The binder, a nanobody, covers a patch of a HIT family protein from the Bacteroidota/Chlorobiota group, where a helix lies beside strands and loops and hydrophobic side chains mingle with charged ones.

Target sequence: MKKEDCIFCNIESGAIILNNEMGFVIKDKYPQSKGHLLIIPNDHYENYFDLPEDIRNSLWDLADKAKLLCDSELSPPGYNININNGRSAGQIVMHAHIHLIPRYAK

Starting nanobody: QLQLVESGGGLVQAGGSMRLSCAASGSISTLAIGWHRQAPGKQRELVAAIFYDNTRYDDSVKGRFTISRDNTKNTVYLQMNSLKVEDTAVYYCARENILLNIADYWGQGTQVTVSS

In silico complex, binder last:
């Protein structure tokens, strides 16, 4: 299910780095670090906890591939994985997404 | 150790066709591979790139050039049709780094010369 005014429902195909049947990976428009990626379901769900189990598992498969891409191209020594669930937790785009954030030595 | 070896260059008349090959020493199925060219006195420029099912082309070659790959042969191709004198350059195959937007490994290059 898509929502017309949601930016993650309306991503241009050229921005997609990786995808599978249920989700896709894009670069974060406002990255916290070099290589900051977003893993996003195709269908519009506001909250990670609303995701059906099959979609949820599919996103983690993509996150694994996204991490391997970052390893290959950037070799970061560490990662944060972050999911903001609800506005009080800092969620701004109300379409569930997983942040993969490479971290580098200070 | 990835190795990229270009072949298929040479002399061709304007309006003709030519196919370049880039043979890799290992699997390319998960790699982004691009063709770049460098004309005399000019900077090297991206001509075309392929990553999984996604292809990109410089505007100057759209509709005339086609990038493709055969993962079973670890080979990327550049089919060049309707060649112009302006296409004369050394053509390089490269591995593209998608996250940094740079090419990080280069082949030796193959000369393409288009005569009028």
């Amino acid at each position: 299910m898509k929502k017309e005014d949601c930016i993650f429902c309306n991503i241009e195909s050229g921005a997609i780095i990786l995808n599978n049947e249920m989700g896709f990976v894009i670069k974060d428009k406002y990255p916290q670090s070099k290589g900051h990626l977003l893993i996003i379901p195709n269908d519009h769900y506001e909250n990670y906890f609303d995701l059906p189990e099959d979609i949820r598992n599919s996103l983690w498969d993509l996150a694994d591939k996204a991490k391997l891409l970052c390893d290959s191209e950037l070799s970061p020594p560490g990662y944060n994985i972050n999911i903001n669930n609800g506005r009080s937790a800092g969620q701004i785009v109300m379409h569930a997404h997983i942040h993969l954030i490479p971290r580098y030595a200070k | 150790q990835l190795q990229l070896v270009e072949s298929g260059g040479g002399l061709v008349q304007a309006g003709g066709s030519m196919r370049l090959s880039c043979a890799a020493s290992g699997s390319i199925s998960t790699l982004a591979i691009g063709w770049h060219r460098q004309a005399p006195g000019k900077q090297r420029e991206l001509v075309a790139a392929i990553f999984y099912d996604n292809t990109r082309y410089d505007d100057s070659v759209k509709g005339r050039f086609t990038i493709s790959r055969d993962n079973t042969k670890n080979t990327v191709y550049l089919q060049m049709n309707s060649l112009k004198v302006e296409d004369t350059a050394v053509y390089y195959c490269a591995r593209e780094n998608i996250l940094l937007n740079i090419a990080d490994y280069w082949g030796q290059g193959t000369q393409v010369t288009v005569s009028s």

The target's helix contributes K65, L68, L69, C70, S72, E73 and L74; its strands add I17, L18, N19, K27 and L37, and its loops I16 and K34. Numbering is sequential, following no antibody scheme. Every structure and outcome here comes from computational prediction, not measurement. Each design modifies the best nanobody so far, called the template.

## Design 1: L99→E/N101→D

In CDR3, L99 rests against target L69, C70, E73 and L74, its backbone hydrogen-bonding to E73, while N101 grazes target K27. In silico, L99→E/N101→D should lower affinity. No reliable binding pose emerges. Placing a carboxylate among leucines is a plausible cause, though the two substitutions are not separated.

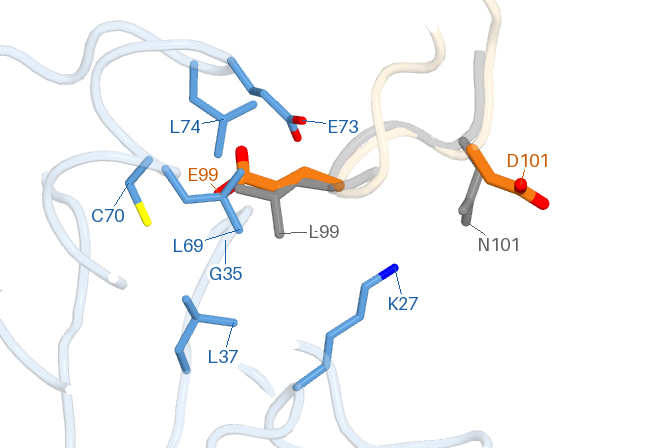
L99→E/N101→D laid onto the template's pose, with old side chains gray, new ones orange and target residues, including K27, L69 and L74, blue. The close-ups each come from a single predicted structure, whose polar contacts are dashed; the text follows the consensus of the predictions, so the two can differ.

## Design 2: L99→K

The same helix-facing leucine now becomes lysine. Due to L99→K, the interaction is predicted to be undermined. Again the nanobody cannot be placed confidently, suggesting that this hydrophobic site resists positive charge too, despite target E73 nearby.

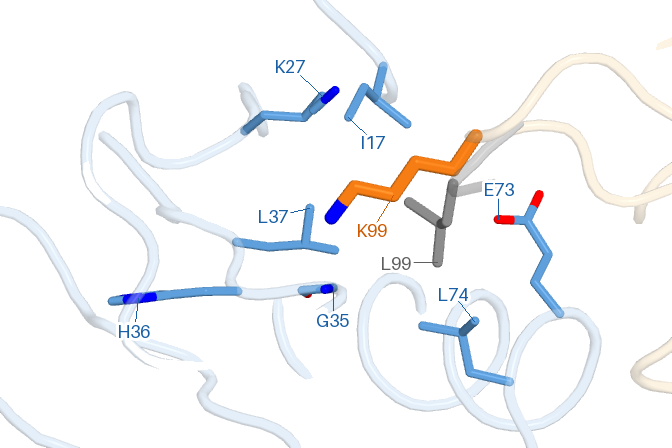
L99→K near target K27, L37, E73 and L74.

## Design 3: I98→Q/L99→D

Binder I98 hydrogen-bonds through its backbone to target K27 and E73, beside L99 on the helix. Relative to the template, I98→Q/L99→D weakens the modelled association. The pose is uncertain; two polar replacements probably cost the loop its hydrophobic grip.

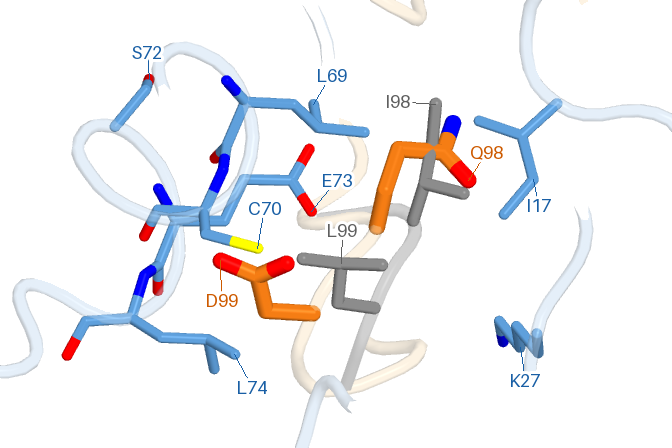
I98→Q/L99→D laid onto the template's pose, near target K27, L69 and E73.

## Design 4: Y52→K

In CDR2, Y52 leans on target L18. In silico, Y52→K should leave affinity about the same, so the template stays. The lysine only brushes target L68. Binder T30 gains a backbone hydrogen bond to target S72, F51 meets target L68, and D53 forms a salt bridge with target K65, perhaps offsetting the lost ring.

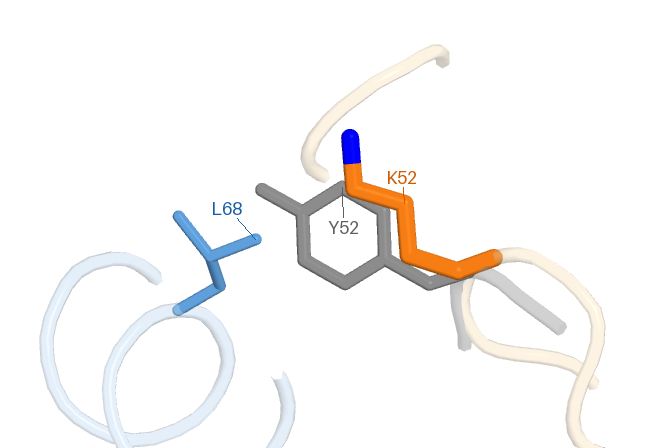
Y52→K beside target L68, with the old binder laid onto the new pose.

## Design 5: N54→F/L99→W

Binder N54 scarcely reaches target I16, whereas L99 sits against the helix. Due to N54→F/L99→W, the interaction is expected to suffer. No dependable pose results. Tryptophan may be too bulky for the leucine's site, although F54 could share the blame.

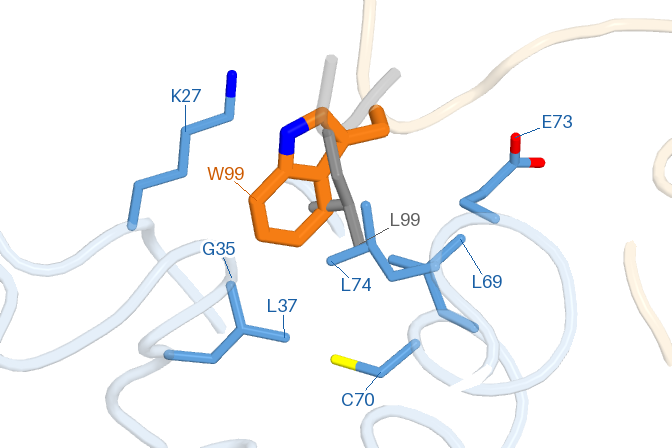
L99→W among target L37, L69, C70 and L74.

## Design 6: I98→W

Binder I98 engages target K27 and E73 only through its backbone. Relative to the template, I98→W strengthens the predicted association and is carried forward. W98 keeps the bond to target E73 and lies against target L18 and L69, so its broad ring likely helps by bridging strand and helix. Other contacts rearrange: binder Y52 moves from target L18 to K65, and binder T30 and F51 engage the helix.

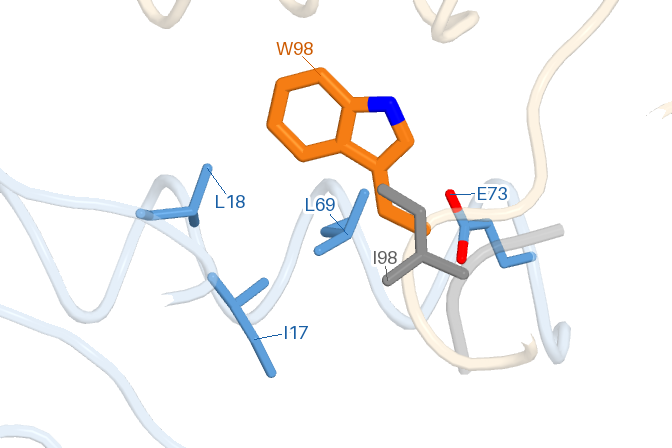
I98→W with target I17, L18, L69 and E73.

## Design 7: N97→L/I102→K

Binder N97 rests on target E73; I102 has no lasting contact. In silico, N97→L/I102→K should raise affinity, and both enter the template. L97 still touches target E73, K102 stays free of the target, and W98 gains a hydrogen bond to the backbone of target I17. The loop may settle better, but the contacts single out neither substitution.

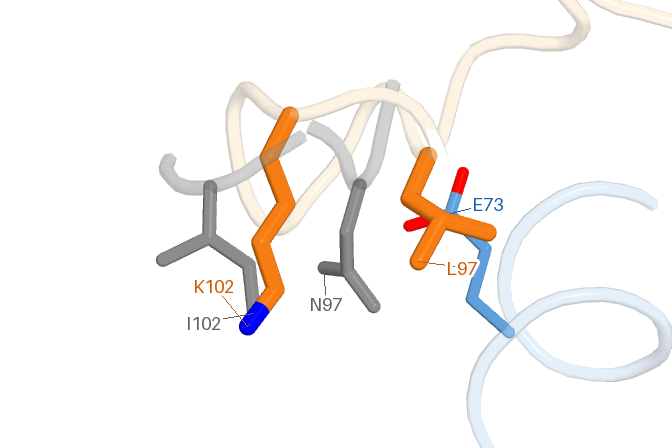
N97→L/I102→K with target E73.

## Design 8: Y52→L

Binder Y52 now lies against target K65 and L68. Due to Y52→L, the computed interaction is reinforced, making this the template. L52 touches only target K65, binder F51 shifts from there to target L68, and binder R95 hydrogen-bonds to the backbone and side chain of target S72. A compact nonpolar residue may suit the lysine's hydrocarbon stem while leaving its neighbours room.

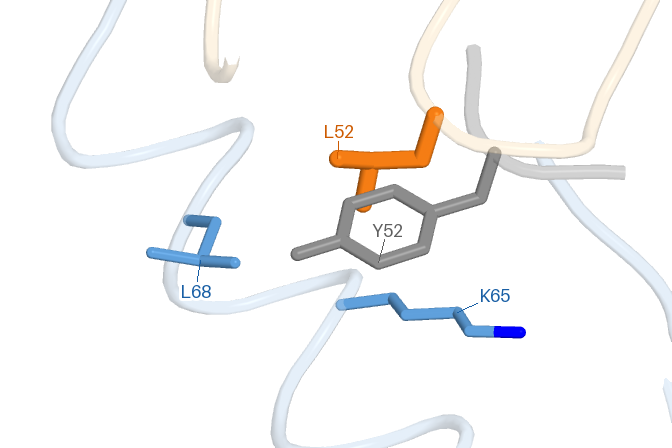
Y52→L beside target K65 and L68.

## Design 9: F51→Y/W98→R

Binder F51 and W98 both cover target L18 and L69, with F51 also reaching target L68. Relative to the template, F51→Y/W98→R is predicted to weaken the association. Y51 trades target L68 for hydrogen bonds to the helix backbone. R98 keeps tryptophan's hydrogen bonds but leaves both leucines for target I17. The added polar contacts apparently cannot repay the lost hydrophobic packing.

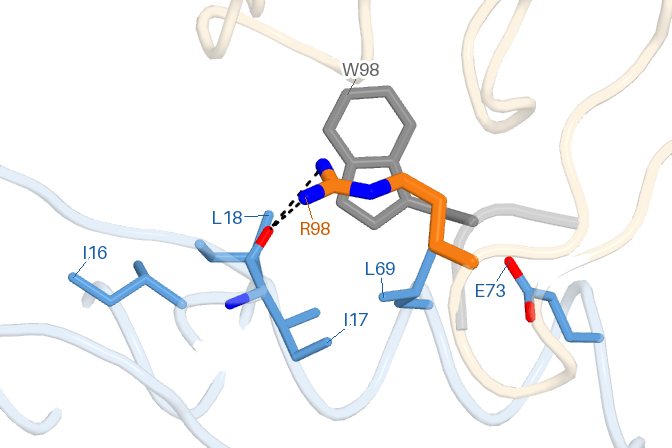
W98→R near target I17, L18, L69 and E73.

## Design 10: S29→R/L100→F

S29, in CDR1, makes no stable contact, and L100 just skims target E73. In silico, S29→R/L100→F should raise affinity, and the template takes both. F100 reaches target K34 and L74, while R29 finds no steady partner. The ring's extra packing is a plausible explanation, but a contribution from arginine cannot be excluded.

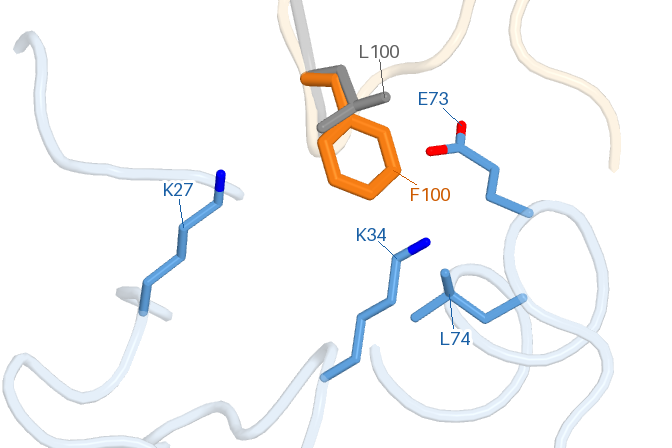
L100→F with target K27, K34, E73 and L74.

## Design 11: L97→H/F100→V

Binder L97 contacts target E73, and F100 spans target K34 and L74. With L97→H/F100→V, the modelled interaction is essentially undisturbed, and the template stands. H97 stays on target E73, while V100 loses the ring's contacts. Gains elsewhere, such as binder L99 meeting target C70, may compensate. The ring at position 100 thus seems dispensable here.

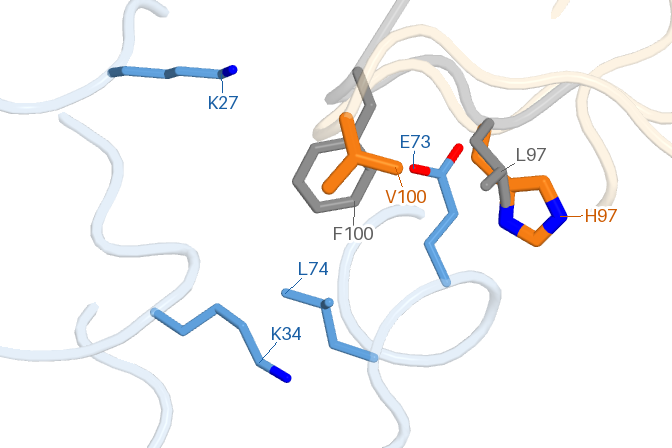
L97→H/F100→V near target K34, E73 and L74.

## Design 12: L52→R/L97→W

Binder L52 and L97 rest on target K65 and E73, respectively. Relative to the template, L52→R/L97→W greatly weakens the predicted association. W97 retains its partner, but R52 moves onto target L68. Binder T30 loses that leucine, and binder W98 loses target L18, suggesting that added bulk disturbs neighbouring packing.

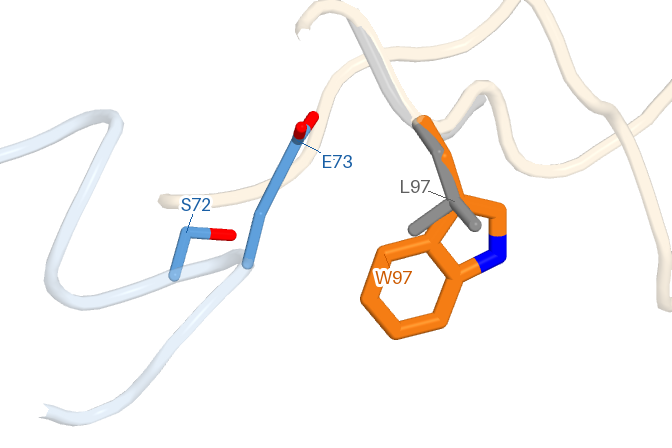
L97→W beside target S72 and E73.

## Design 13: L99→V

Binder L99 now nestles among target L37, L69 and L74. In silico, L99→V should lower affinity sharply. Valine preserves the backbone hydrogen bonds to target K27 and E73 but no longer reaches target L37 or L74. Hydrophobicity alone seems insufficient; the site appears to need leucine's length and shape.

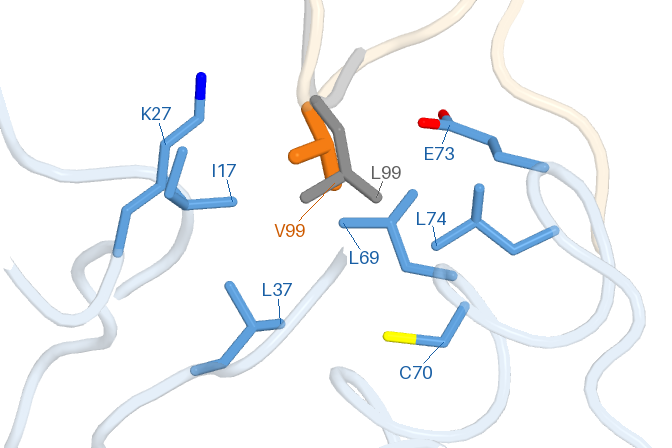
L99→V among target L37, L69, E73 and L74.

## Design 14: L97→R

Binder L97 has one partner, target E73. With L97→R, the computed interaction is largely undisturbed, and the template keeps leucine. Arginine only grazes the glutamate and forms no salt bridge. The position seems tolerant, and nearby opposite charges do not necessarily pair.

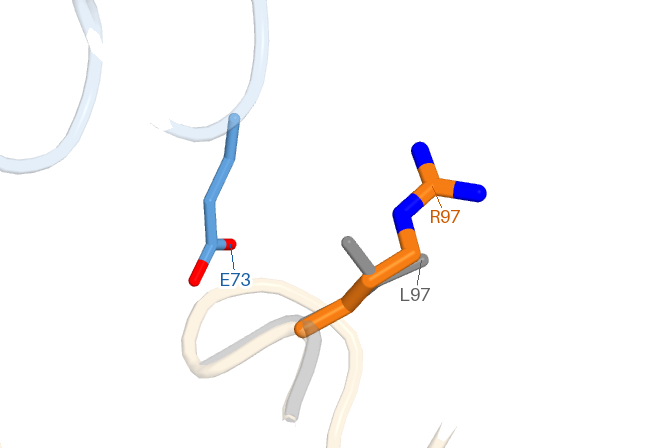
L97→R beside target E73.

## Design 15: N54→I/F100→K

Binder N54 now touches target L18 and hydrogen-bonds to the backbone of target N19; F100 covers target K34 and L74. Relative to the template, N54→I/F100→K weakens the modelled association. I54 keeps the packing but cannot make the hydrogen bond, and K100 hardly reaches target E73 and L74. Either loss could matter, as could repulsion from target K34.

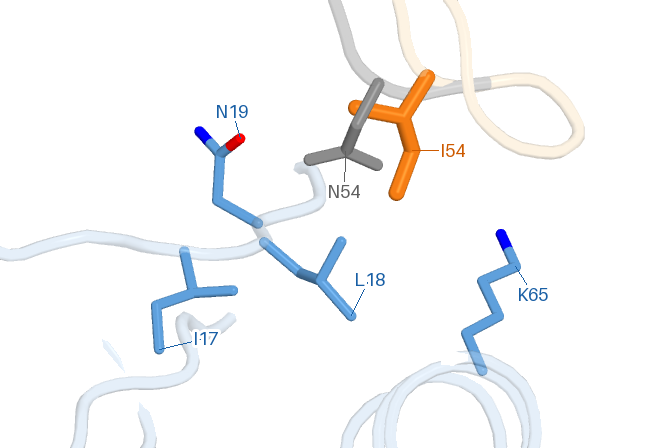
N54→I with target I17, L18, N19 and K65.

## Design 16: L52→R

Binder L52, which leans on target K65, now changes alone. In silico, L52→R should lower affinity severely. R52 settles on target L68, which binder T30 and F51 both lose, so this substitution could account for the result of design 12. Because lysine is tolerated here in an earlier template, crowding by arginine is a likelier cause than charge alone.

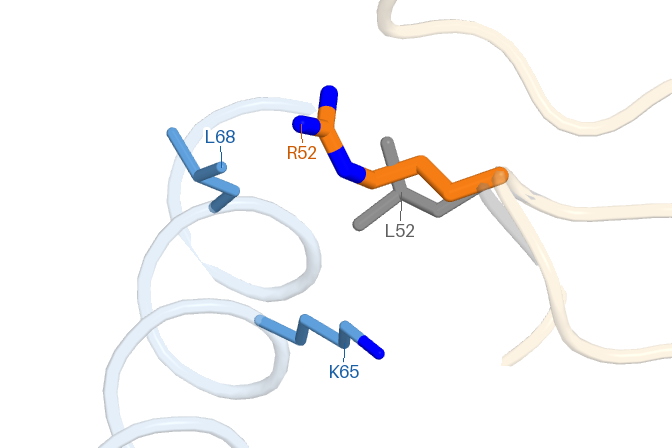
L52→R beside target K65 and L68.

## The overall best design

Design 10 ranks highest and is predicted to bind far better than the start. It carries S29→R/Y52→L/N97→L/I98→W/L100→F/I102→K.

Final sequence: QLQLVESGGGLVQAGGSMRLSCAASGSIRTLAIGWHRQAPGKQRELVAAIFLDNTRYDDSVKGRFTISRDNTKNTVYLQMNSLKVEDTAVYYCARELWLFNKADYWGQGTQVTVSS

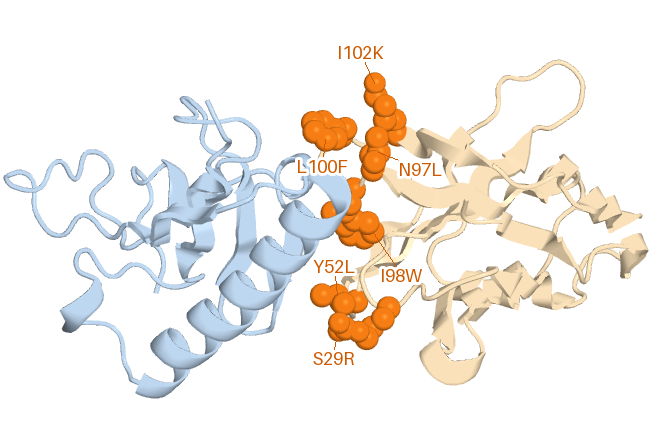
The final complex, target pale blue and binder pale orange, with side chains that differ from the start as orange spheres.

The predictions favor a hydrophobic CDR3 core, held by backbone hydrogen bonds to target K27 and E73. Binder position 99 prefers leucine, fitted among target L37, L69 and L74, and position 98 a broad aromatic ring across target L18 and L69. In CDR2, F51 extends that packing, and position 52 prefers a compact leucine against target K65. Around this core, binder D53, N54 and R95 supply polar contacts to target K65, N19 and S72, respectively. Binder positions 97 and 100 are more forgiving, and the separate value of R29 and K102 is unknown.

The predictions argue against charging or shortening binder residue 99 and against arginine at 52. On the weaker evidence of paired substitutions, they also disfavor tryptophan at 99, polar replacements at 98, lysine at 100 and giving up the hydrogen bond at 54.